# A minibinder against a bacterial short-chain dehydrogenase

The target, from a bacterial short-chain dehydrogenase: MLIKNLAAEFGKFNIRTNAIAPGLIRTDFAKALWENPEILKASTATCPMKRIGEPDEIAGAAVFLASEAGSFVNGHTLVIDGGSIV

The starting minibinder, 93 residues long: SLSRKEKARRRFKKLIKMMLEDSDEEDKKLLKKILKKVEKEAAVTEDGKPVVIIIPYKDGIIVITFEINDEKALKYYAKKLKKLLKKIYKENQ

Folding the sequences together gives this model.
């Protein structure tokens, strides 16, 4: 909702607003989560790709959204979770 | 190059300065709080475009992209960016 509302209001000023919604990513910030055996097992079990994501896999998406290649993407929340939400 | 990155960083700092100078004390406090959390990366082009702002938001990030072409564009985008950042803060409460 927020992302779509911002895109709708500010798109006419050539301001693009998007979001990335990551799954479990191997970061120091999320260390308490991915070091928890029960959380990691649950995330791996329900993730079709059967693994935790890496920080570069989020960074690449951010670059795409910000770049000329993503210049017509506006108001989108890009889920990057290895298919876990399916 | 470092020169292009330095130009982009200067342009972003000038944008933030304009936004704060055009704000009352309540807005300044709010915007400074928001900006502490902003992870900024300016995409470097020949003339310093586009500007990219990455904001931590809940479990993810918000990616905001816009172009700053010249001095007139700086003031224009400072006003729009301020309004946008305040809306993000409101929704994040």
């Amino acid at each position: 909702m927020l992302i779509k509302n911002l895109a709708a209001e500010f798109g006419k000023f050539n301001i693009r607003t998007n979001a990335i919604a990551p799954g479990l990513i191997r970061t120091d910030f999320a260390k308490a989560l991915w070091e928890n055996p029960e959380i990691l097992k649950a995330s791996t079990a329900t993730c079709p790709m059967k693994r935790i994501g890496e920080p570069d896999e989020i960074a690449g998406a951010a670059v795409f959204l910000a770049s000329e290649a993503g210049s017509f993407v506006n108001g989108h929340t890009l889920v990057i979770d290895g298919g876990s939400i399916v | 190059s470092l020169s292009r990155k330095e130009k982009a960083r200067r342009r972003f700092k000038k944008l933030i300065k304009m936004m704060l100078e055009d704000s009352d004390e309540e807005d300044k406090k709010l915007l400074k709080k928001i900006l502490k959390k902003v992870e900024k990366e300016a995409a470097v082009t020949e003339d310093g475009k586009p500007v990219v702002i990455i904001i931590p938001y809940k479990d993810g990030i918000i990616v905001i992209t816009f172009e700053i072409n010249d001095e007139k564009a700086l003031k224009y985008y400072a006003k729009k960016l301020k309004k946008l950042l305040k809306k993000i803060y409101k929704e994040n409460q």

The site has a strand at its center and helices to either side. The binder's third strand pairs with that strand, with Ile61, Val63 and Thr65 making backbone hydrogen bonds to target Ile20, Asn18 and Arg16. The binder's third helix lies along target Leu2, Leu6, Glu9, Phe10 and Phe13, while its second strand reaches target Ala66 on the other flank.

All structures and outcomes here are computed rather than measured, so every verdict on binding is a prediction drawn from a modeled interface. Each mutant is built on and compared with the baseline, the best design so far. Substitutions always refer to the binder.

## The third helix and the paired strand

The mutant p.Lys87Ala is computed to be neutral. On the third helix, lysine rests against target Leu6 and forms a salt bridge with Glu9, whereas alanine only grazes target Leu2 and Leu6. That salt bridge appears dispensable, but a neutral mutant does not replace the baseline.

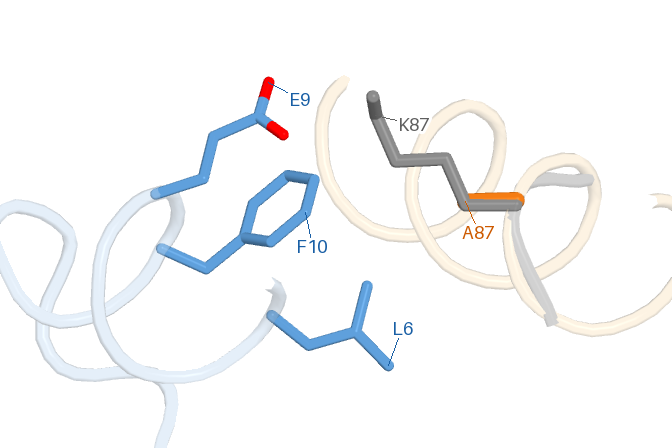
Close-up of p.Lys87Ala, with the old side chain gray, the new one orange, and target Leu6, Glu9 and Phe10 blue. Only one of the repeated predictions is pictured each time, with dashes for its possible hydrogen bonds; a bond that most other predictions lack is treated as absent in the text.

Together, p.Tyr57Phe, p.Gly60Lys, p.Ile64Leu and p.Glu67Asp also come out neutral. On the binder's second strand, Phe57 keeps the contact with target Leu2. On the third, Lys60 reaches target Ala21 and Thr77, Leu64 settles against target Thr17, and Asp67 remains marginal. Binder Ile61 loses its packing against target Ile20, which may offset the gains.

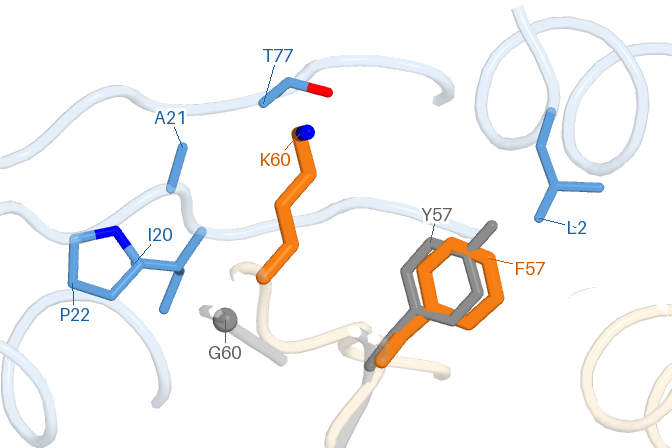
The substitutions p.Gly60Lys and p.Tyr57Phe, with target Leu2, Ile20, Ala21 and Thr77.

With p.Tyr76Phe, the change is computed to be favorable, and the mutant becomes the baseline. Either ring on this helix lies against target Phe13, so the contacts alone do not explain the gain. Removing the hydroxyl plausibly makes a better match for a nonpolar neighbor.

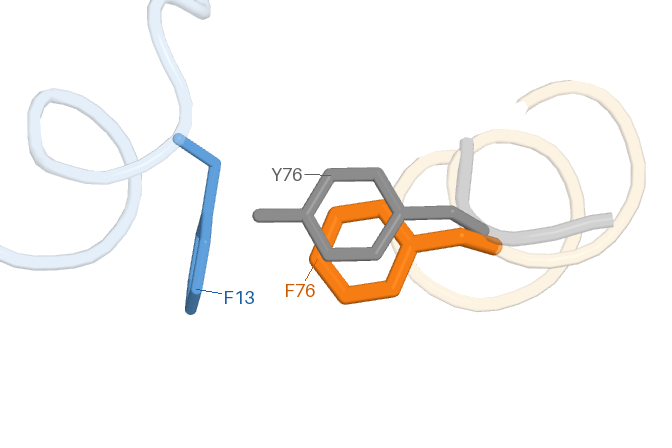
The substitution p.Tyr76Phe beside target Phe13.

The charge reversal p.Lys83Glu is computed to make no real difference. This helix position exchanges a salt bridge with target Glu9 for a close approach of like charges, but still leans on target Phe10. Binder Lys87 gains packing against both of those residues, perhaps in compensation.

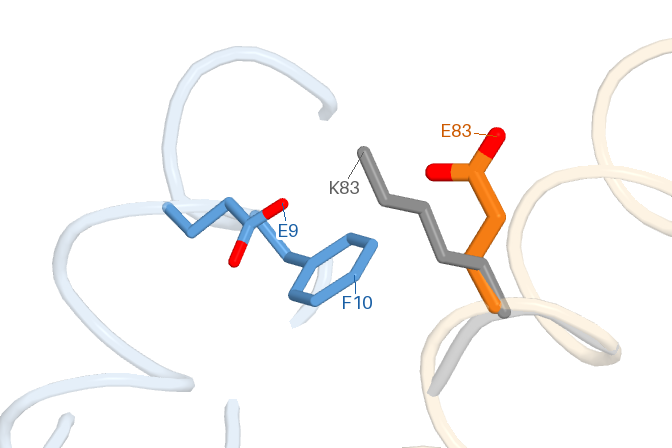
The substitution p.Lys83Glu, with target Glu9 and Phe10.

For p.Glu67Thr, at the end of the third strand, the prediction is again neutral. In the current baseline the glutamate sits near target Glu68. Threonine removes that potential repulsion and only brushes target Asn14, suggesting that the like charges cost little.

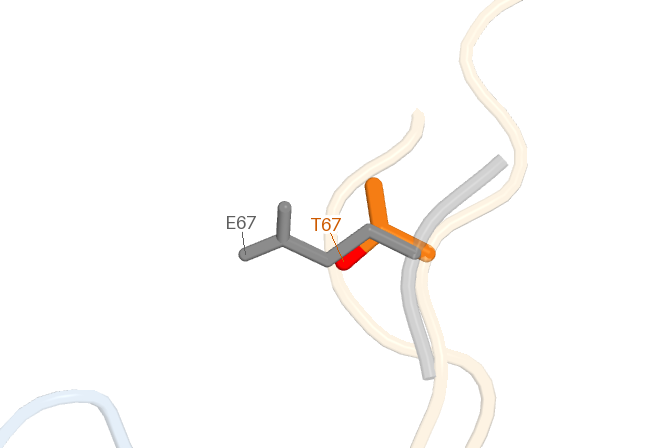
The substitution p.Glu67Thr, with no target residue close enough to draw.

On the same strand, p.Ile64Thr is computed to be unfavorable. Both side chains make only glancing contact with target Ile15, Arg16 and Thr17, so no lost contact accounts for it. Since leucine is tolerated in the earlier combination, the position probably needs hydrophobic bulk, possibly for the binder's own packing.

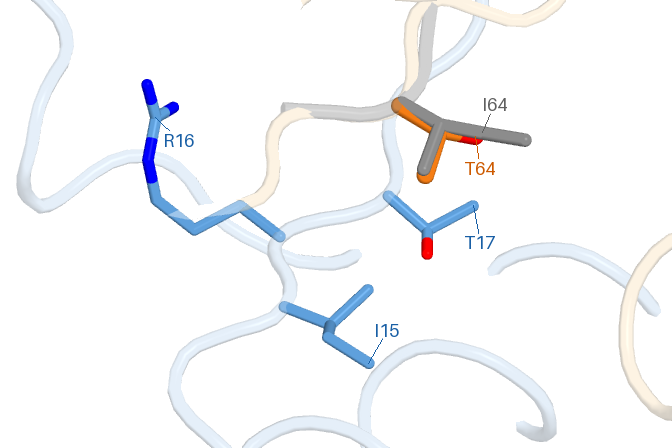
The substitution p.Ile64Thr opposite target Ile15, Arg16 and Thr17.

Back on the helix, p.Lys83Leu is computed to be neutral. Leucine gives up the salt bridge to target Glu9 and stays against Phe10. Lysine, glutamate and leucine all touch that ring and fare alike, so charge seems unimportant here.

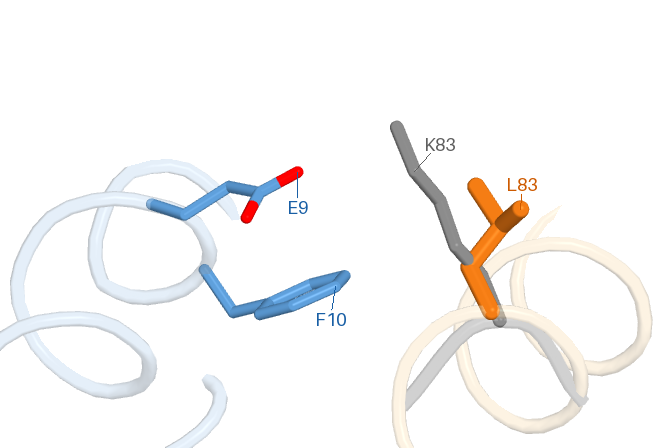
The substitution p.Lys83Leu, with target Glu9 and Phe10.

## The central strand and the patch around target Ile15

The combination of p.Ala43Leu, p.Ile62Tyr, p.Thr65Tyr and p.Phe66Val is computed to be strongly unfavorable. In the baseline, binder Ile62 meets target Ile3, Thr65 lies against target Arg16 and Ala66, and Phe66 covers target Ile15. Binder Ala43, on the first strand, has no consistent contact. The mutant cannot be placed reliably on the target, so its contacts are unknown. The tyrosines may crowd the strand pairing, but no substitution can be singled out.

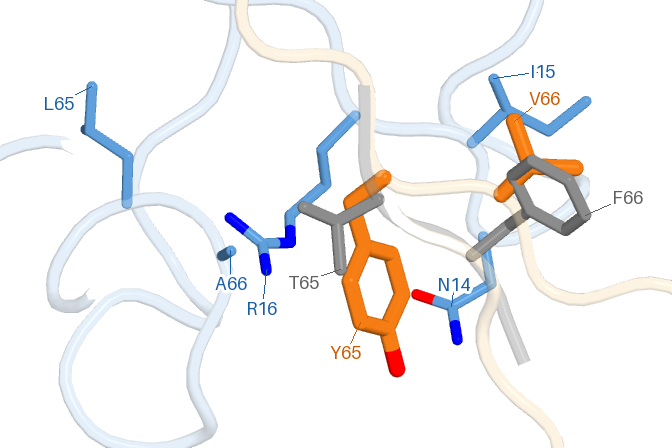
The substitutions p.Thr65Tyr and p.Phe66Val, with target Ile15, Arg16, Leu65 and Ala66.

A mutant carrying p.Ile61Tyr, p.Ile62Thr, p.Phe66Thr and p.Lys80Tyr is likewise computed to be highly unfavorable, and its docking is uncertain. The original strand residues contact target Ile20, Ile3 and Ile15, while binder Lys80 spans target Phe10, Phe13 and Ile15. Losing hydrophobic surface to the threonines is a plausible cause, though the added rings could matter too.

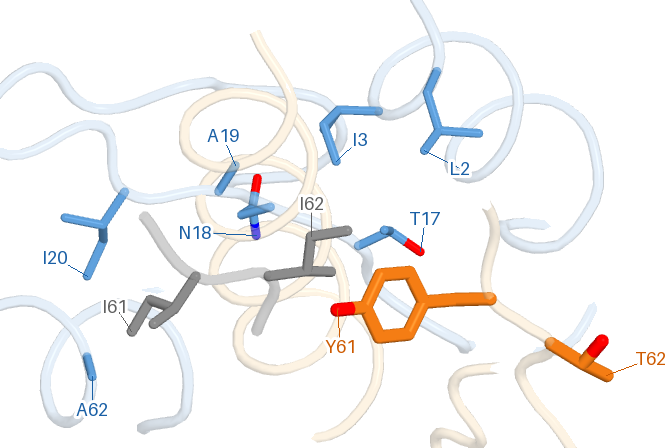
The substitutions p.Ile61Tyr and p.Ile62Thr, laid onto the earlier design's pose, with target Ile3, Asn18, Ile20 and Ala62.

Alone, p.Lys80Leu is neutral by computation. Leucine touches target Phe10, Phe13 and Ile15 just as lysine does, which suggests that the lysine works here through its hydrocarbon stem.

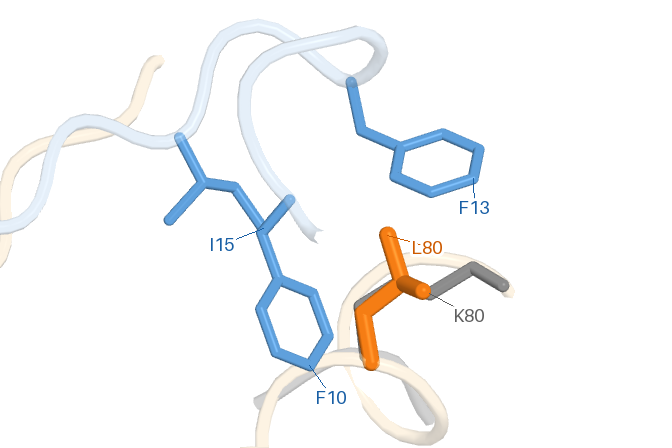
The substitution p.Lys80Leu among target Phe10, Phe13 and Ile15.

## The flanks of the sheet and the helices

The substitution p.Pro50Arg is computed to be favorable and joins Phe76 in the baseline. Proline, on the second strand, scarcely reaches target Ala66. Arginine extends to target Glu68, lying against it and forming a salt bridge that apparently outweighs the nearby positive charge of target Arg16. New packing of binder Val63 against target Ile20, and binder Leu81 against target Ile15, may also contribute.

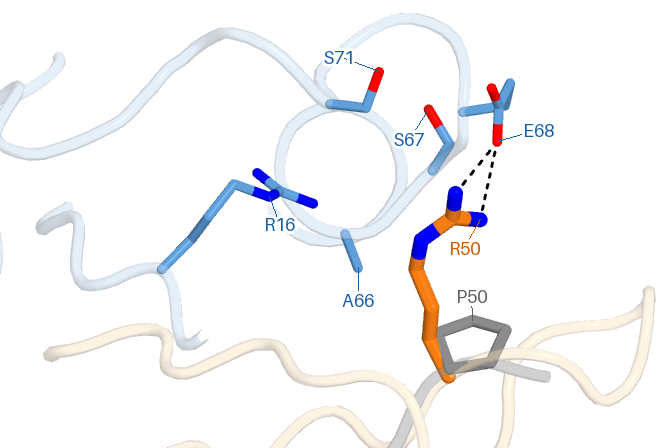
The substitution p.Pro50Arg, with target Arg16, Ala66 and Glu68.

Combining p.Val51Ile, p.Ile54Leu, p.Leu84Ile and p.Glu91Asp leaves the prediction essentially unchanged. On the third helix, Ile84 adds target Leu6 and Ile15 to leucine's contact with Phe10, and Asp91 still meets target Leu2. The second-strand positions make little or no contact either way. Meanwhile, binder Ile61 and Leu81 lose their packing against target Ile20 and Ile15, respectively.

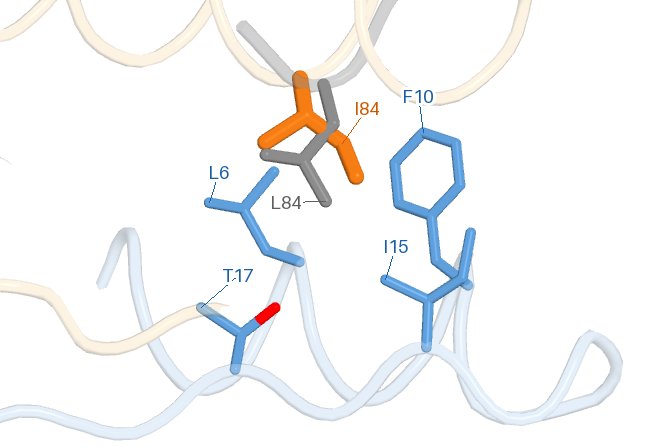
The substitution p.Leu84Ile, with target Leu6, Phe10, Ile15 and Thr17.

The set p.Thr45Phe, p.Gly60Val, p.Ile61Val and p.Phe66Val is computed to be neutral as well. Binder loop residue 45 loses touch with target Ala66, while Val60 gains packing along target Ala19 to Ala21. Binder Val61 keeps the backbone bond to target Ile20 without the packing, and Val66 still reaches target Ile15. Among other shifts, binder Glu67 gains a backbone bond to target Asn14. Valine is thus tolerable at position 66, at least in this company.

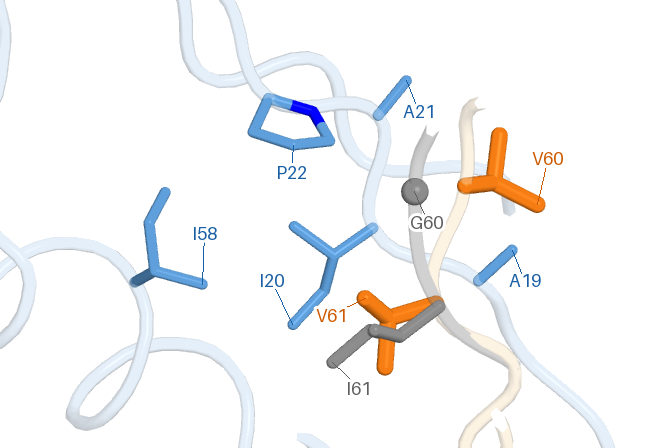
The substitutions p.Ile61Val and p.Gly60Val, with target Ala19, Ile20, Ala21 and Ile58.

By itself, p.Gly60Leu has a neutral computed effect. Glycine only skims target Ile20 and Pro22, whereas leucine covers Ala19 and Ala21. Binder Ile61 and Leu81 again lose packing, so contact may simply be redistributed.

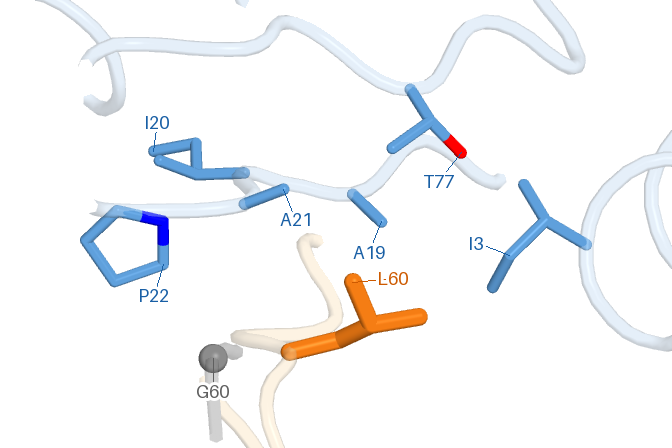
The substitution p.Gly60Leu near target Ala19, Ile20, Ala21 and Pro22.

In the first helix, p.Lys14Ile is computed to be neutral. Neither side chain engages the target consistently, which fits the lack of effect.

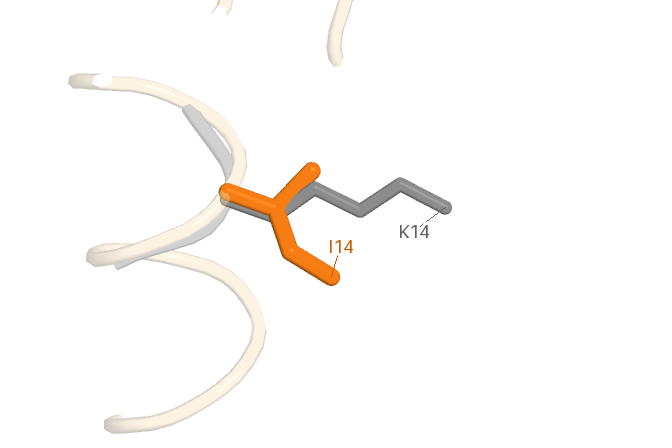
The substitution p.Lys14Ile, with no target residue near enough to show.

The mutant p.Phe66Tyr is computed to be unfavorable. Both rings reach from the third strand to target Ile15, so the contacts offer no direct explanation. Given the tolerance for valine, a reasonable inference is that a hydroxyl is costly in this nonpolar setting.

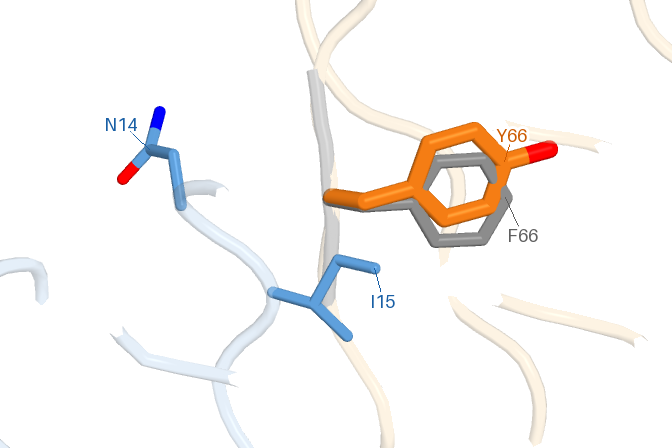
The substitution p.Phe66Tyr beside target Asn14 and Ile15.

Taken together, p.Gly60Leu, p.Ile64Leu, p.Lys72Glu and p.Leu84Ile are computed to be favorable, and all four enter the baseline. Binder Leu60 gains target Ala19 and Ala21, and Ile84 spreads from target Phe10 onto Leu6 and Ile15. Binder Leu64 remains a light contact, and helix position 72 has no consistent partner with either charge. Elsewhere, binder Lys80 gains target Ile15 as Leu81 loses it, and Ile61 loses its packing against target Ile20. Broader hydrophobic coverage may explain the gain, but credit cannot be assigned: Leu60 is neutral alone, Leu64 and Ile84 appear in neutral combinations, and Glu72 is never tested separately.

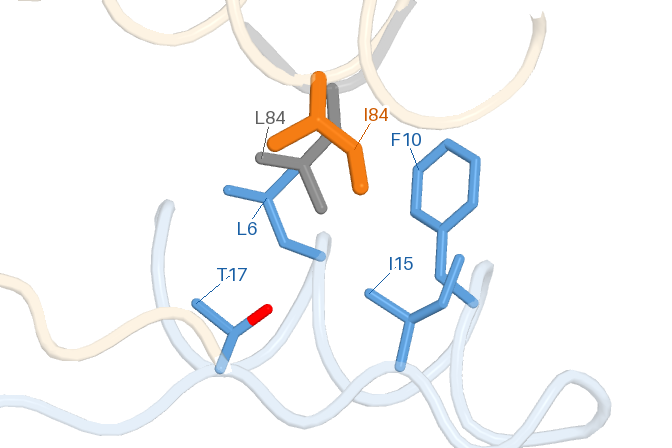
The substitution p.Leu84Ile in this combination, with target Leu6, Phe10, Ile15 and Thr17.

In the middle of the paired strand, p.Val63Tyr is computed to be neutral. Tyrosine preserves the backbone bond to target Asn18 and the contact with Ile20, trading target Leu65 for Ala19 and Ala62. Binder Leu64 also picks up target Ile15. There seems to be room for a ring but no advantage, and valine stays.

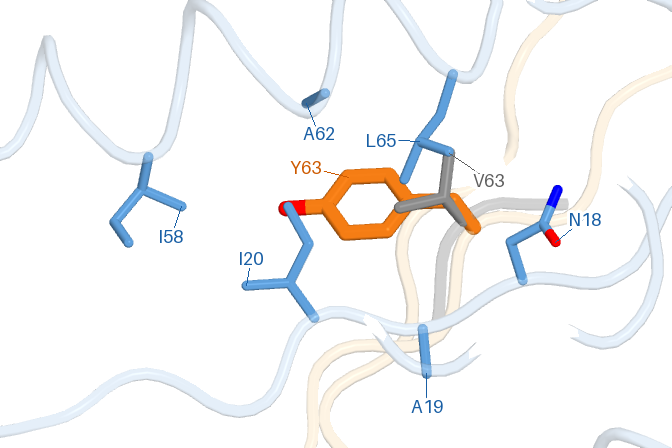
The substitution p.Val63Tyr, with target Asn18, Ala19, Ile20, Ala62 and Leu65.

## The whole interface

The best design carries p.Pro50Arg, p.Gly60Leu, p.Ile64Leu, p.Lys72Glu, p.Tyr76Phe and p.Leu84Ile. It is computed to be far more favorable than the starting design, and its interface is predicted with confidence.

Its sequence: SLSRKEKARRRFKKLIKMMLEDSDEEDKKLLKKILKKVEKEAAVTEDGKRVVIIIPYKDLIIVLTFEINDEEALKFYAKKLKKILKKIYKENQ

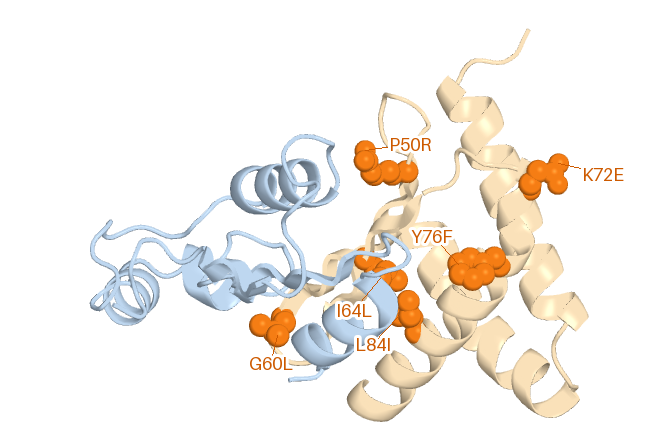
The whole final complex, with the target pale blue, the binder pale orange, and side chains that differ from the start as orange spheres.

The predictions favor a binder that pairs with the target's strand through the backbone of positions 61, 63 and 65 and covers the neighboring hydrophobic surface. The clearest side-chain preferences are phenylalanine at 76, against target Phe13, and arginine at 50, within reach of target Glu68. Leucines at 60 and 64 and isoleucine at 84 are favored as a group, together with glutamate at 72.

Binder positions 80 and 83 appear to need only some hydrocarbon to lay against the target's aromatic rings, and either salt bridge to target Glu9 can be given up individually. The predictions argue against hydroxyl-bearing side chains at binder positions 64 and 66, which are best kept nonpolar. They also caution against changing size and polarity at several places on the paired strand at once. Both such mutants replace binder Ile62, so keeping it against target Ile3 is prudent, although its individual role is untested.